# Substitutions in a minibinder directed at endoribonuclease YbeY

Target, endoribonuclease YbeY: MNIIFSEERMPGQAVVDKMMEAGRLCILEEGLNPDPIVVSVTFVDEEEIHELNKQYRGVDRITDVLSFPQFDDLDNIPEEGEVCIGDVVICPEQALLQADDFGHSPERELVYLFVHSMFHLLGYDHMEDEDKAEMREKEELIMSKIGVER

Starting minibinder, 81 residues: QRRERLRALMRGSLKAARMAFERLGDMERYERLRRAIEEADLEEAIRALEEAIEKYPDEPSIVIALLFARRIERELEARAQ

Co-folded model of the target and the binder:
Amino acid sequence: MNIIFSEERMPGQAVVDKMMEAGRLCILEEGLNPDPIVVSVTFVDEEEIHELNKQYRGVDRITDVLSFPQFDDLDNIPEEGEVCIGDVVICPEQALLQADDFGHSPERELVYLFVHSMFHLLGYDHMEDEDKAEMREKEELIMSKIGVER
Amino acid sequence: QRRERLRALMRGSLKAARMAFERLGDMERYERLRRAIEEADLEEAIRALEEAIEKYPDEPSIVIALLFARRIERELEARAQ
């Protein structure tokens, strides 16, 4: 697995390492080979994520993260070469606010938002309540495995 | 040197847009962006992405790439001042 980061506003190396570890584990949890998979992670300001949310979700407000899958389902992922499965866009200002609200470190919140986004890229959408519960269980499993528990 | 650093920045920041063009089967736009990156021609990359947004308004990877290309442009202009 490889993550393409924007050069600007990157988190510290410890967070990057946790995101890489978590991303591989998310892919493995879904029964896929992480080696050819590429994910784009972009850090934007509140104005930028507001405009993306409005344009691509029809929601006129700031959000913490947006996930843009490149595939409708995982059965169509090419087996050869590198394949980008999607883009993750994170607003660090919103992550900081949520970390404070939940009593968590900002670093923990960034990793959580990335894990959440990974499962969306891997096919967990806004679906039935049963699927949402399964997604949350997988999120907690991954966070536990990387040593970042609630 | 400076051109090689620019090429590296463009390659990293615009890779997702190139992969999107490949997935869409738009090899002309793929090749145009690839060439702009190889030549470190940021202005051509921006034009290519702006034109691509008109054809593919529902492809966020292209808009995200344009945001980065314009950030790189602003950084270069600020350093030239």

The site on YbeY combined strand residues (I4, T42, F68, D87, V89), a helix bearing E48 and Y56, and loops around S6, Q70 and C84, so that nonpolar patches lay among acidic groups. The starting binder met it mainly through helices 1 and 4. All structures, and all gains or losses in binding, came from computation, and none was checked by experiment. Each mutant was compared with the template, the best design up to that point.

(1) A16E replaced a helix 1 alanine that grazed target S40, Q70 and D87. Predicted binding was weaker, and the change was dropped. The mutant could not be placed reliably on the target, but a larger, acidic side chain probably fitted poorly beside target D87.

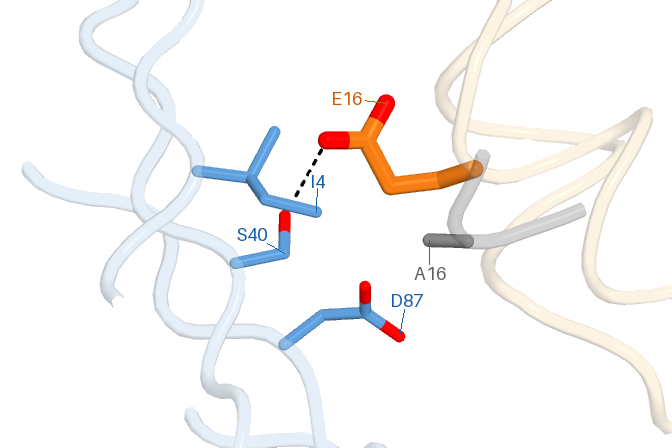
Binder change A16E with target I4, S40 and D87, showing the old side chain in gray, the new one in orange and target residues in blue. These views use one predicted model apiece and draw its polar contacts as dashes; the text follows the consensus of the predictions, so the two can differ.

(2) L9M altered a helix 1 leucine in marginal contact with target E7. The change was predicted to be neutral and was not kept. Methionine made the same slight contact, suggesting that neither side chain contributed much there.

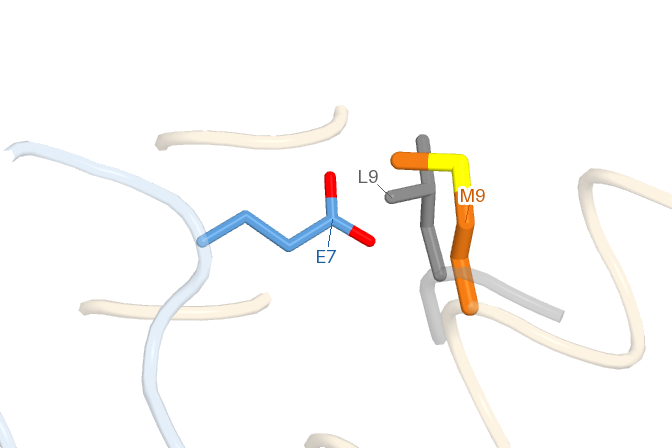
Binder change L9M with target E7.

(3) E59K and L67A changed a loop glutamate that brushed target Y56 and a helix 4 leucine that brushed target E48. Computed binding went down, so the template stood. No dependable model of the complex emerged, and the loss could not be assigned to either change.

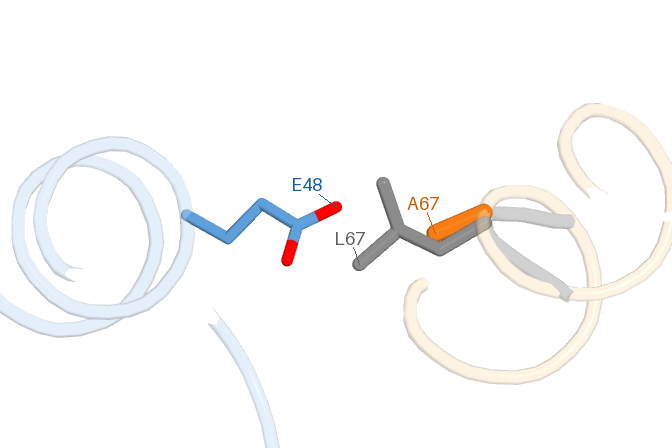
Binder change L67A, laid onto the template's pose, with target E48.

(4) K15E and E22R in helix 1 were combined with F68Y in helix 4. Binder K15 had rested on target I4 and formed a salt bridge with E82, binder E22 had no lasting contact, and binder F68 had lain against target S6 and T42. The modelled interface improved greatly, and this mutant became the template. E15 still met target I4, R22 just reached target E80 and E82, and Y68 stayed on target S6 while hydrogen bonding to the E7 backbone. Binder A16 and R23 gained hydrogen bonds to target Q70, and binder I64 reached target L52. The new hydroxyl and a positive charge near acidic residues may both have helped, but no change was tested alone.

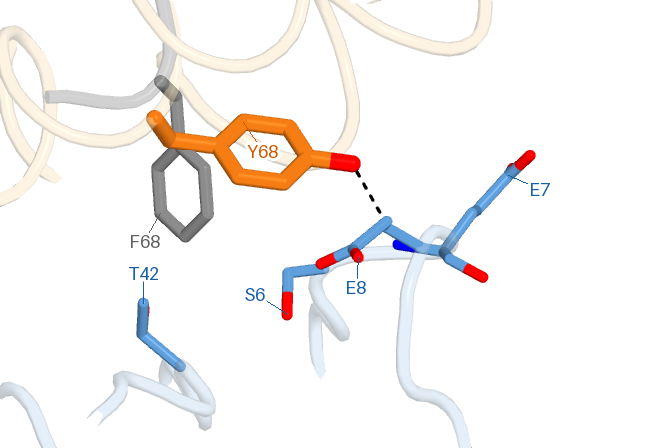
Binder change F68Y with target S6, E7, E8 and T42.

(5) S13D replaced a helix 1 serine that lightly touched target S6. It was predicted to be deleterious and was discarded. Aspartate grazed target I4 and F5. Binder R5 gained a salt bridge to target E7, but binder E15 came near the like charge of target E82, and helix 4 lost packing on target T42 and L52. In this template, accommodating aspartate apparently unsettled contacts elsewhere.

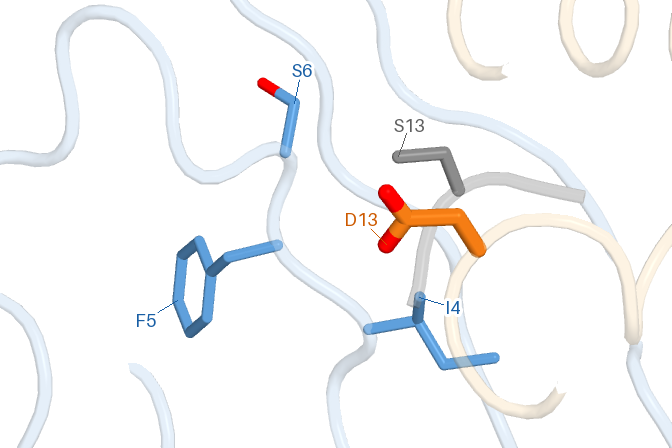
Binder change S13D with target I4, F5 and S6.

(6) M19N exchanged the helix 1 methionine that lay against target V38 and C84. Computed binding went down sharply, and methionine was retained. Asparagine kept only the C84 contact. Binder Y68 gained hydrogen bonds, but binder I64 and L67 left target L52. A short, polar side chain probably covered the nonpolar patch poorly.

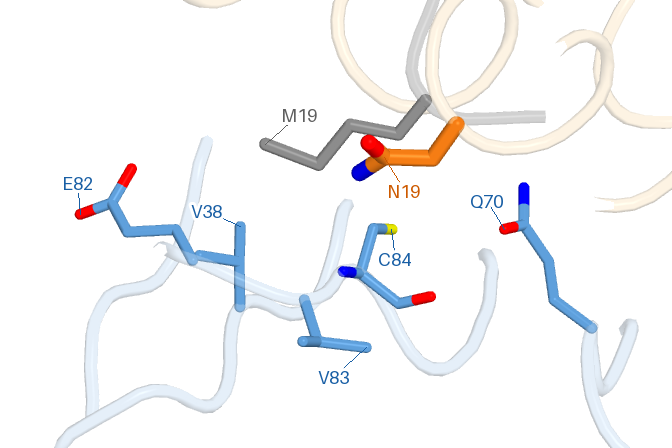
Binder change M19N with target V38, Q70, E82, V83 and C84.

(7) M19F put phenylalanine in place of the same methionine on target V38 and C84. Predicted binding was about the same, and the template stood. The ring kept both contacts and added target E82, so it seemed an equivalent nonpolar cover in this setting.

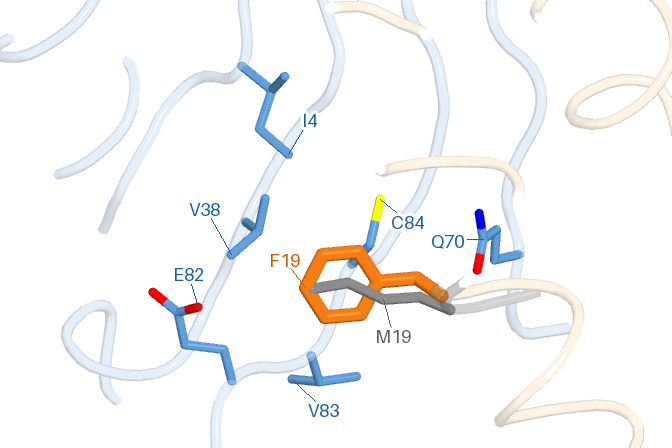
Binder change M19F with target I4, V38, Q70, E82, V83 and C84.

(8) P60I replaced a proline at the start of helix 4 that rested on target Y56 and F68. The modelled interface deteriorated, and proline stayed. Isoleucine kept these partners and added target D87, but the hydrogen bonds from binder A16 and R23 to target Q70 were lost, as was binder I64's contact with target L52. The bulkier side chain may have altered how the binder sat.

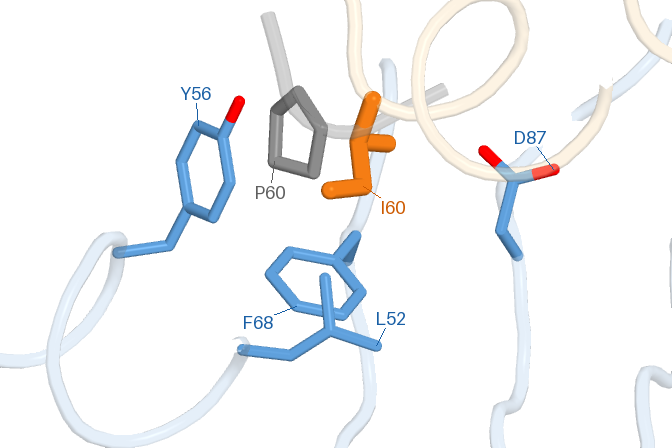
Binder change P60I with target L52, Y56, F68 and D87.

(9) R23H changed a helix 1 arginine that hydrogen bonded to the target Q70 backbone and leaned on Q70 and F71. Computed binding went up, giving a new template. Histidine preserved the hydrogen bond and the F71 contact, while binder R71 moved near the like charge of target R9. The contacts did not explain the gain, although a less flexible side chain may cost less to hold in place.

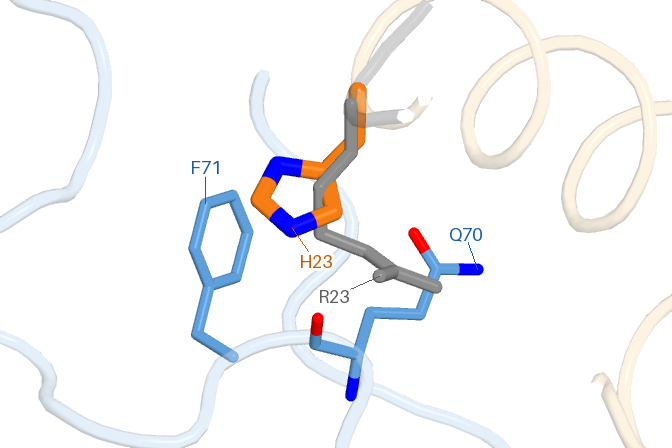
Binder change R23H with target Q70 and F71.

(10) S13D was made in this template, where the serine skimmed target S6, S40 and T42. Predicted binding was much weaker, and the mutant was set aside. Aspartate only brushed target F5. The salt bridge from binder R5 to target E7 reappeared, but binder Y68 lost its bond to the E7 backbone and binder L67 left target E48 and L52. Again, the cost seemed to fall on helix 4.

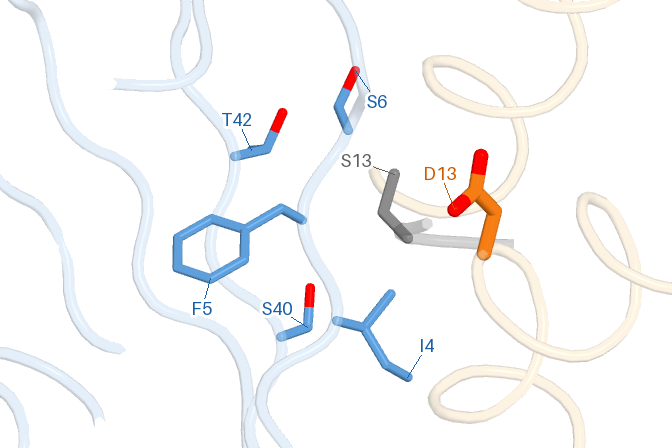
Binder change S13D with target I4, F5, S6, S40 and T42.

(11) L9F, M19F and E59Q were made together. Binder L9 and E59 had slight contacts with target E7 and Y56, respectively, and M19 lay on target C84. The combination was predicted to be deleterious and was not adopted. F9 had no persistent partner, F19 spread over target I4, V38, E82 and C84, and Q59 hydrogen bonded to target Q70. Binder A16, H23 and S61 all lost their bonds to Q70, possibly through competition from Q59, though its effect was not isolated.

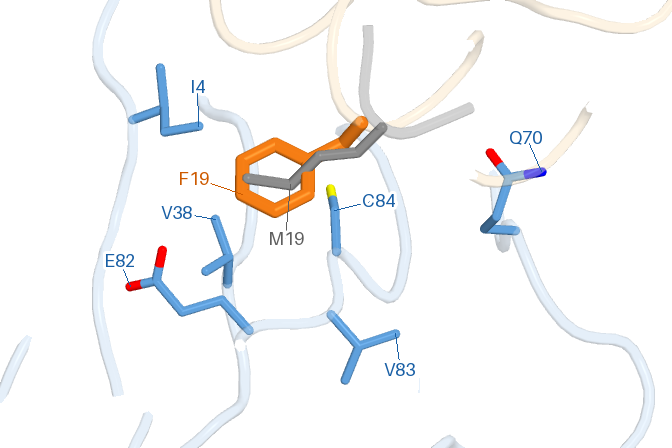
Binder change M19F with target I4, V38, Q70, E82, V83 and C84.

(12) M10A shortened a helix 1 methionine with no stable target contact. The modelled interface deteriorated markedly, so M10 remained. Alanine made no contact either, yet hydrogen bonds from binder P57 to target Y56 and from binder Y68 to target E7 disappeared. Methionine may have supported the binder's own fold.

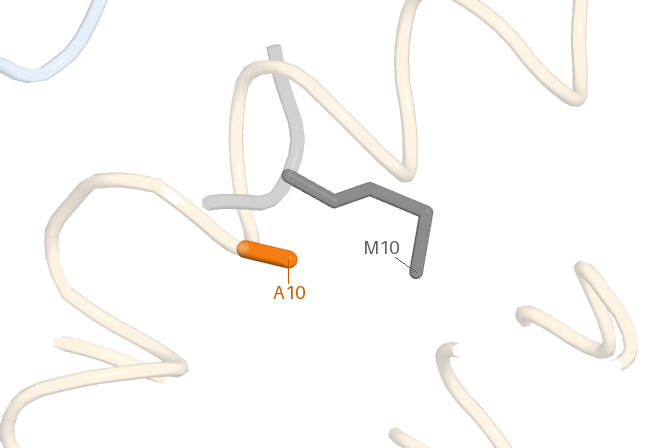
Binder change M10A, with no target residue near enough to be drawn.

(13) L9M was combined with the reversions H23R and Y68F. Binder L9 had grazed target E7, H23 had engaged target Q70 and F71, and Y68 had met target S6 and the E7 backbone. Computed binding went down, leaving the template unchanged. M9 behaved like leucine, R23 added contacts with target Q70, and binder F68 lay on target S6 and T42 without the hydrogen bond. Given mutants 2 and 9, the return to arginine probably contributed, and loss of the hydroxyl may have too.

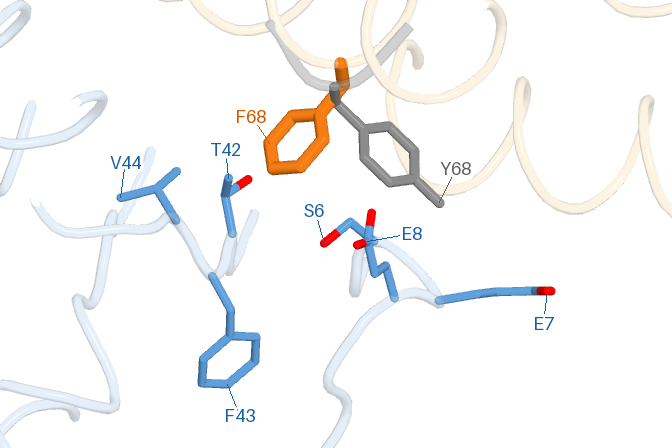
Binder change Y68F with target S6, E7, E8, T42, F43 and V44.

(14) E38R reversed the charge of a helix 2 residue that did not consistently reach the target. Predicted binding was weaker, and glutamate was kept. Arginine also found no partner, and binder R71 moved away from target R9. Neither observation accounted for the result.

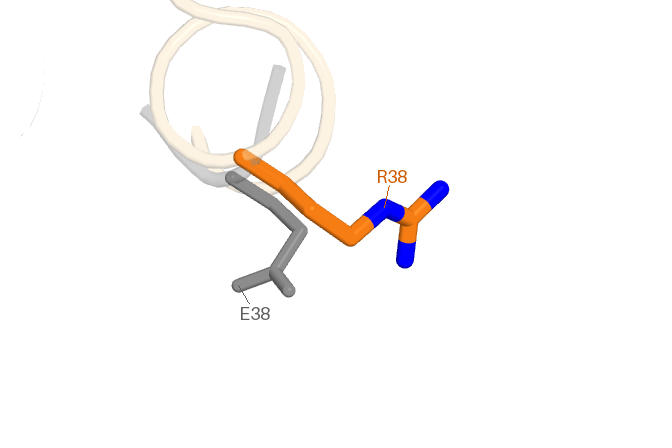
Binder change E38R, with no target residue near enough to be drawn.

(15) P57I replaced a loop proline whose backbone hydrogen bonded to target Y56. The change was predicted to be deleterious and was dropped. The bond survived, but binder L67 lost its packing on target L52. Proline's rigidity may have helped to position helix 4.

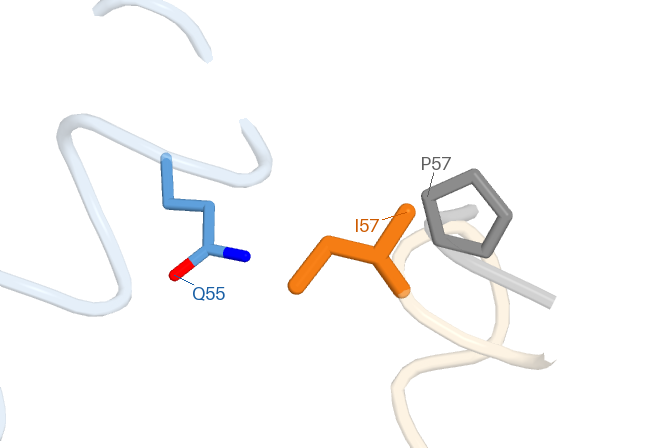
Binder change P57I with target Q55.

(16) S13D was paired with L66V. Binder S13 lightly touched target S6, S40 and T42, while L66, in helix 4, had no regular partner. Predicted binding was stronger, and both changes entered the template. The binder shifted on the target, with D13 hydrogen bonding to target S6 and V66 grazing target L52 and Y56. Binder G12 gained a backbone hydrogen bond to target E7, and binder R18 a salt bridge to target E82. Binder A16 lost its bond to target Q70, and binder P57 and P60 left target Y56. Valine may have permitted a placement that suited aspartate, but L66V was never tested alone.

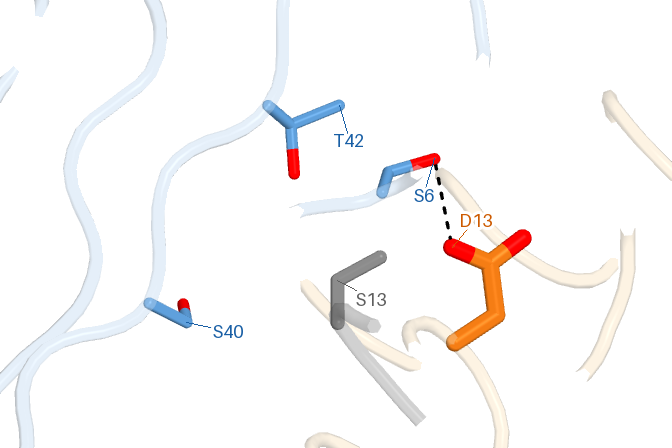
Binder change S13D with target S6, S40 and T42.

(17) R70H and R74N replaced helix 4 arginines that formed salt bridges, R70 with target E48 and E51, and R74 with target E8 and E48. Computed binding went down steeply, and both arginines were retained. H70 merely rested on target E48, and N74 made no lasting contact. Lost charge pairing was the likely cause, though the share of each change was unknown.

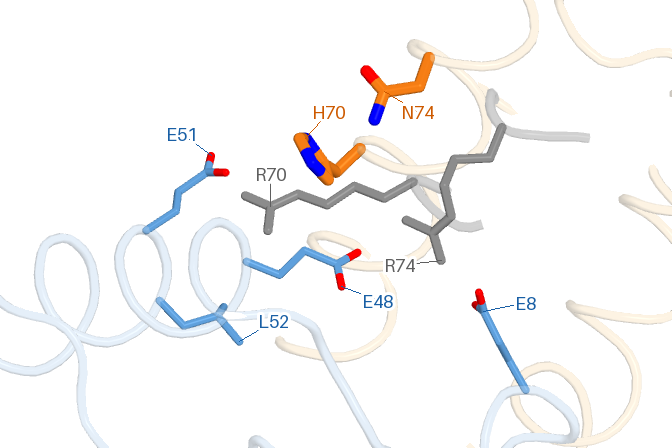
Binder changes R70H and R74N with target E8, E48, E51 and L52.

(18) M19F was made in the shifted template, where methionine contacted target V38, E82, V83 and C84. The change was predicted to be beneficial and was kept. Phenylalanine traded target V83 for I4, binder D13 settled against target S6, and binder R71 bonded to the S6 backbone. Hydrogen bonds from binder G12 to target E7 and from H23 to the target Q70 side chain were lost. Since M19F had been neutral in mutant 7, its advantage probably depended on the surrounding changes and the new placement.

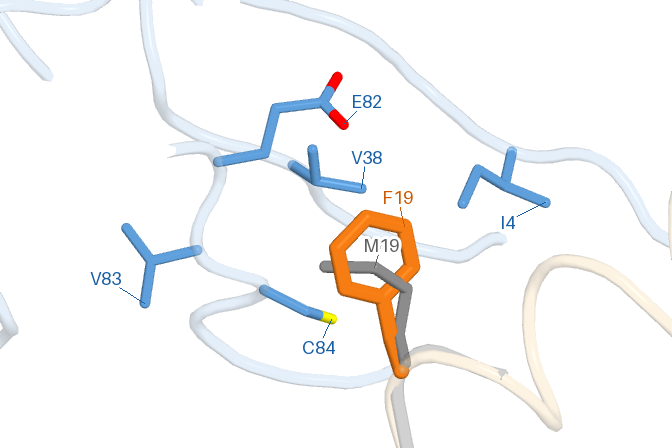
Binder change M19F with target I4, V38, E82, V83 and C84.

Mutant 18 was the best design overall, carrying S13D, K15E, M19F, E22R, R23H, L66V and F68Y. Its interface was modelled with confidence, and its predicted binding was much stronger than that of the starting design.

Final design: QRRERLRALMRGDLEAARFAFRHLGDMERYERLRRAIEEADLEEAIRALEEAIEKYPDEPSIVIAVLYARRIERELEARAQ

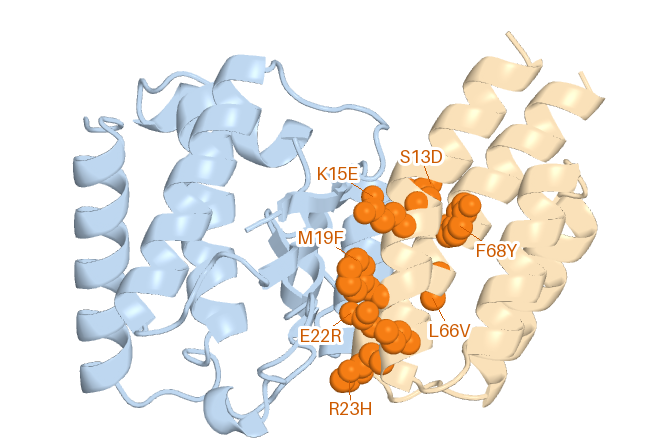
The final complex, with the target in pale blue, the binder in pale orange and side chains that differ from the start as orange spheres.

On binder helix 1, the predictions favored a large nonpolar side chain at position 19, covering target I4, V38 and C84, and histidine over arginine at 23, against target Q70 and F71. In the final model, binder R11 also paired with target E7, E15 rested on target I4, and R22 bonded to the target E82 backbone. On helix 4, nonpolar residues at 62, 63, 64 and 67 covered target Y56, F68, D87 and T42, and arginines at 70 and 74 were favored, as a pair, opposite target E8, E48 and E51. Binder Y68 was supported only in combination with other changes, and aspartate at 13 only alongside V66.

The predictions argued against glutamate at binder position 16, a small polar residue at 19, arginine at 38, isoleucine in place of proline at 57 or 60, and trimming M10 to alanine. They favored a binder that covered the target's nonpolar patches, met its acidic cluster with positive charge, and kept the residues that probably held its own helices in position.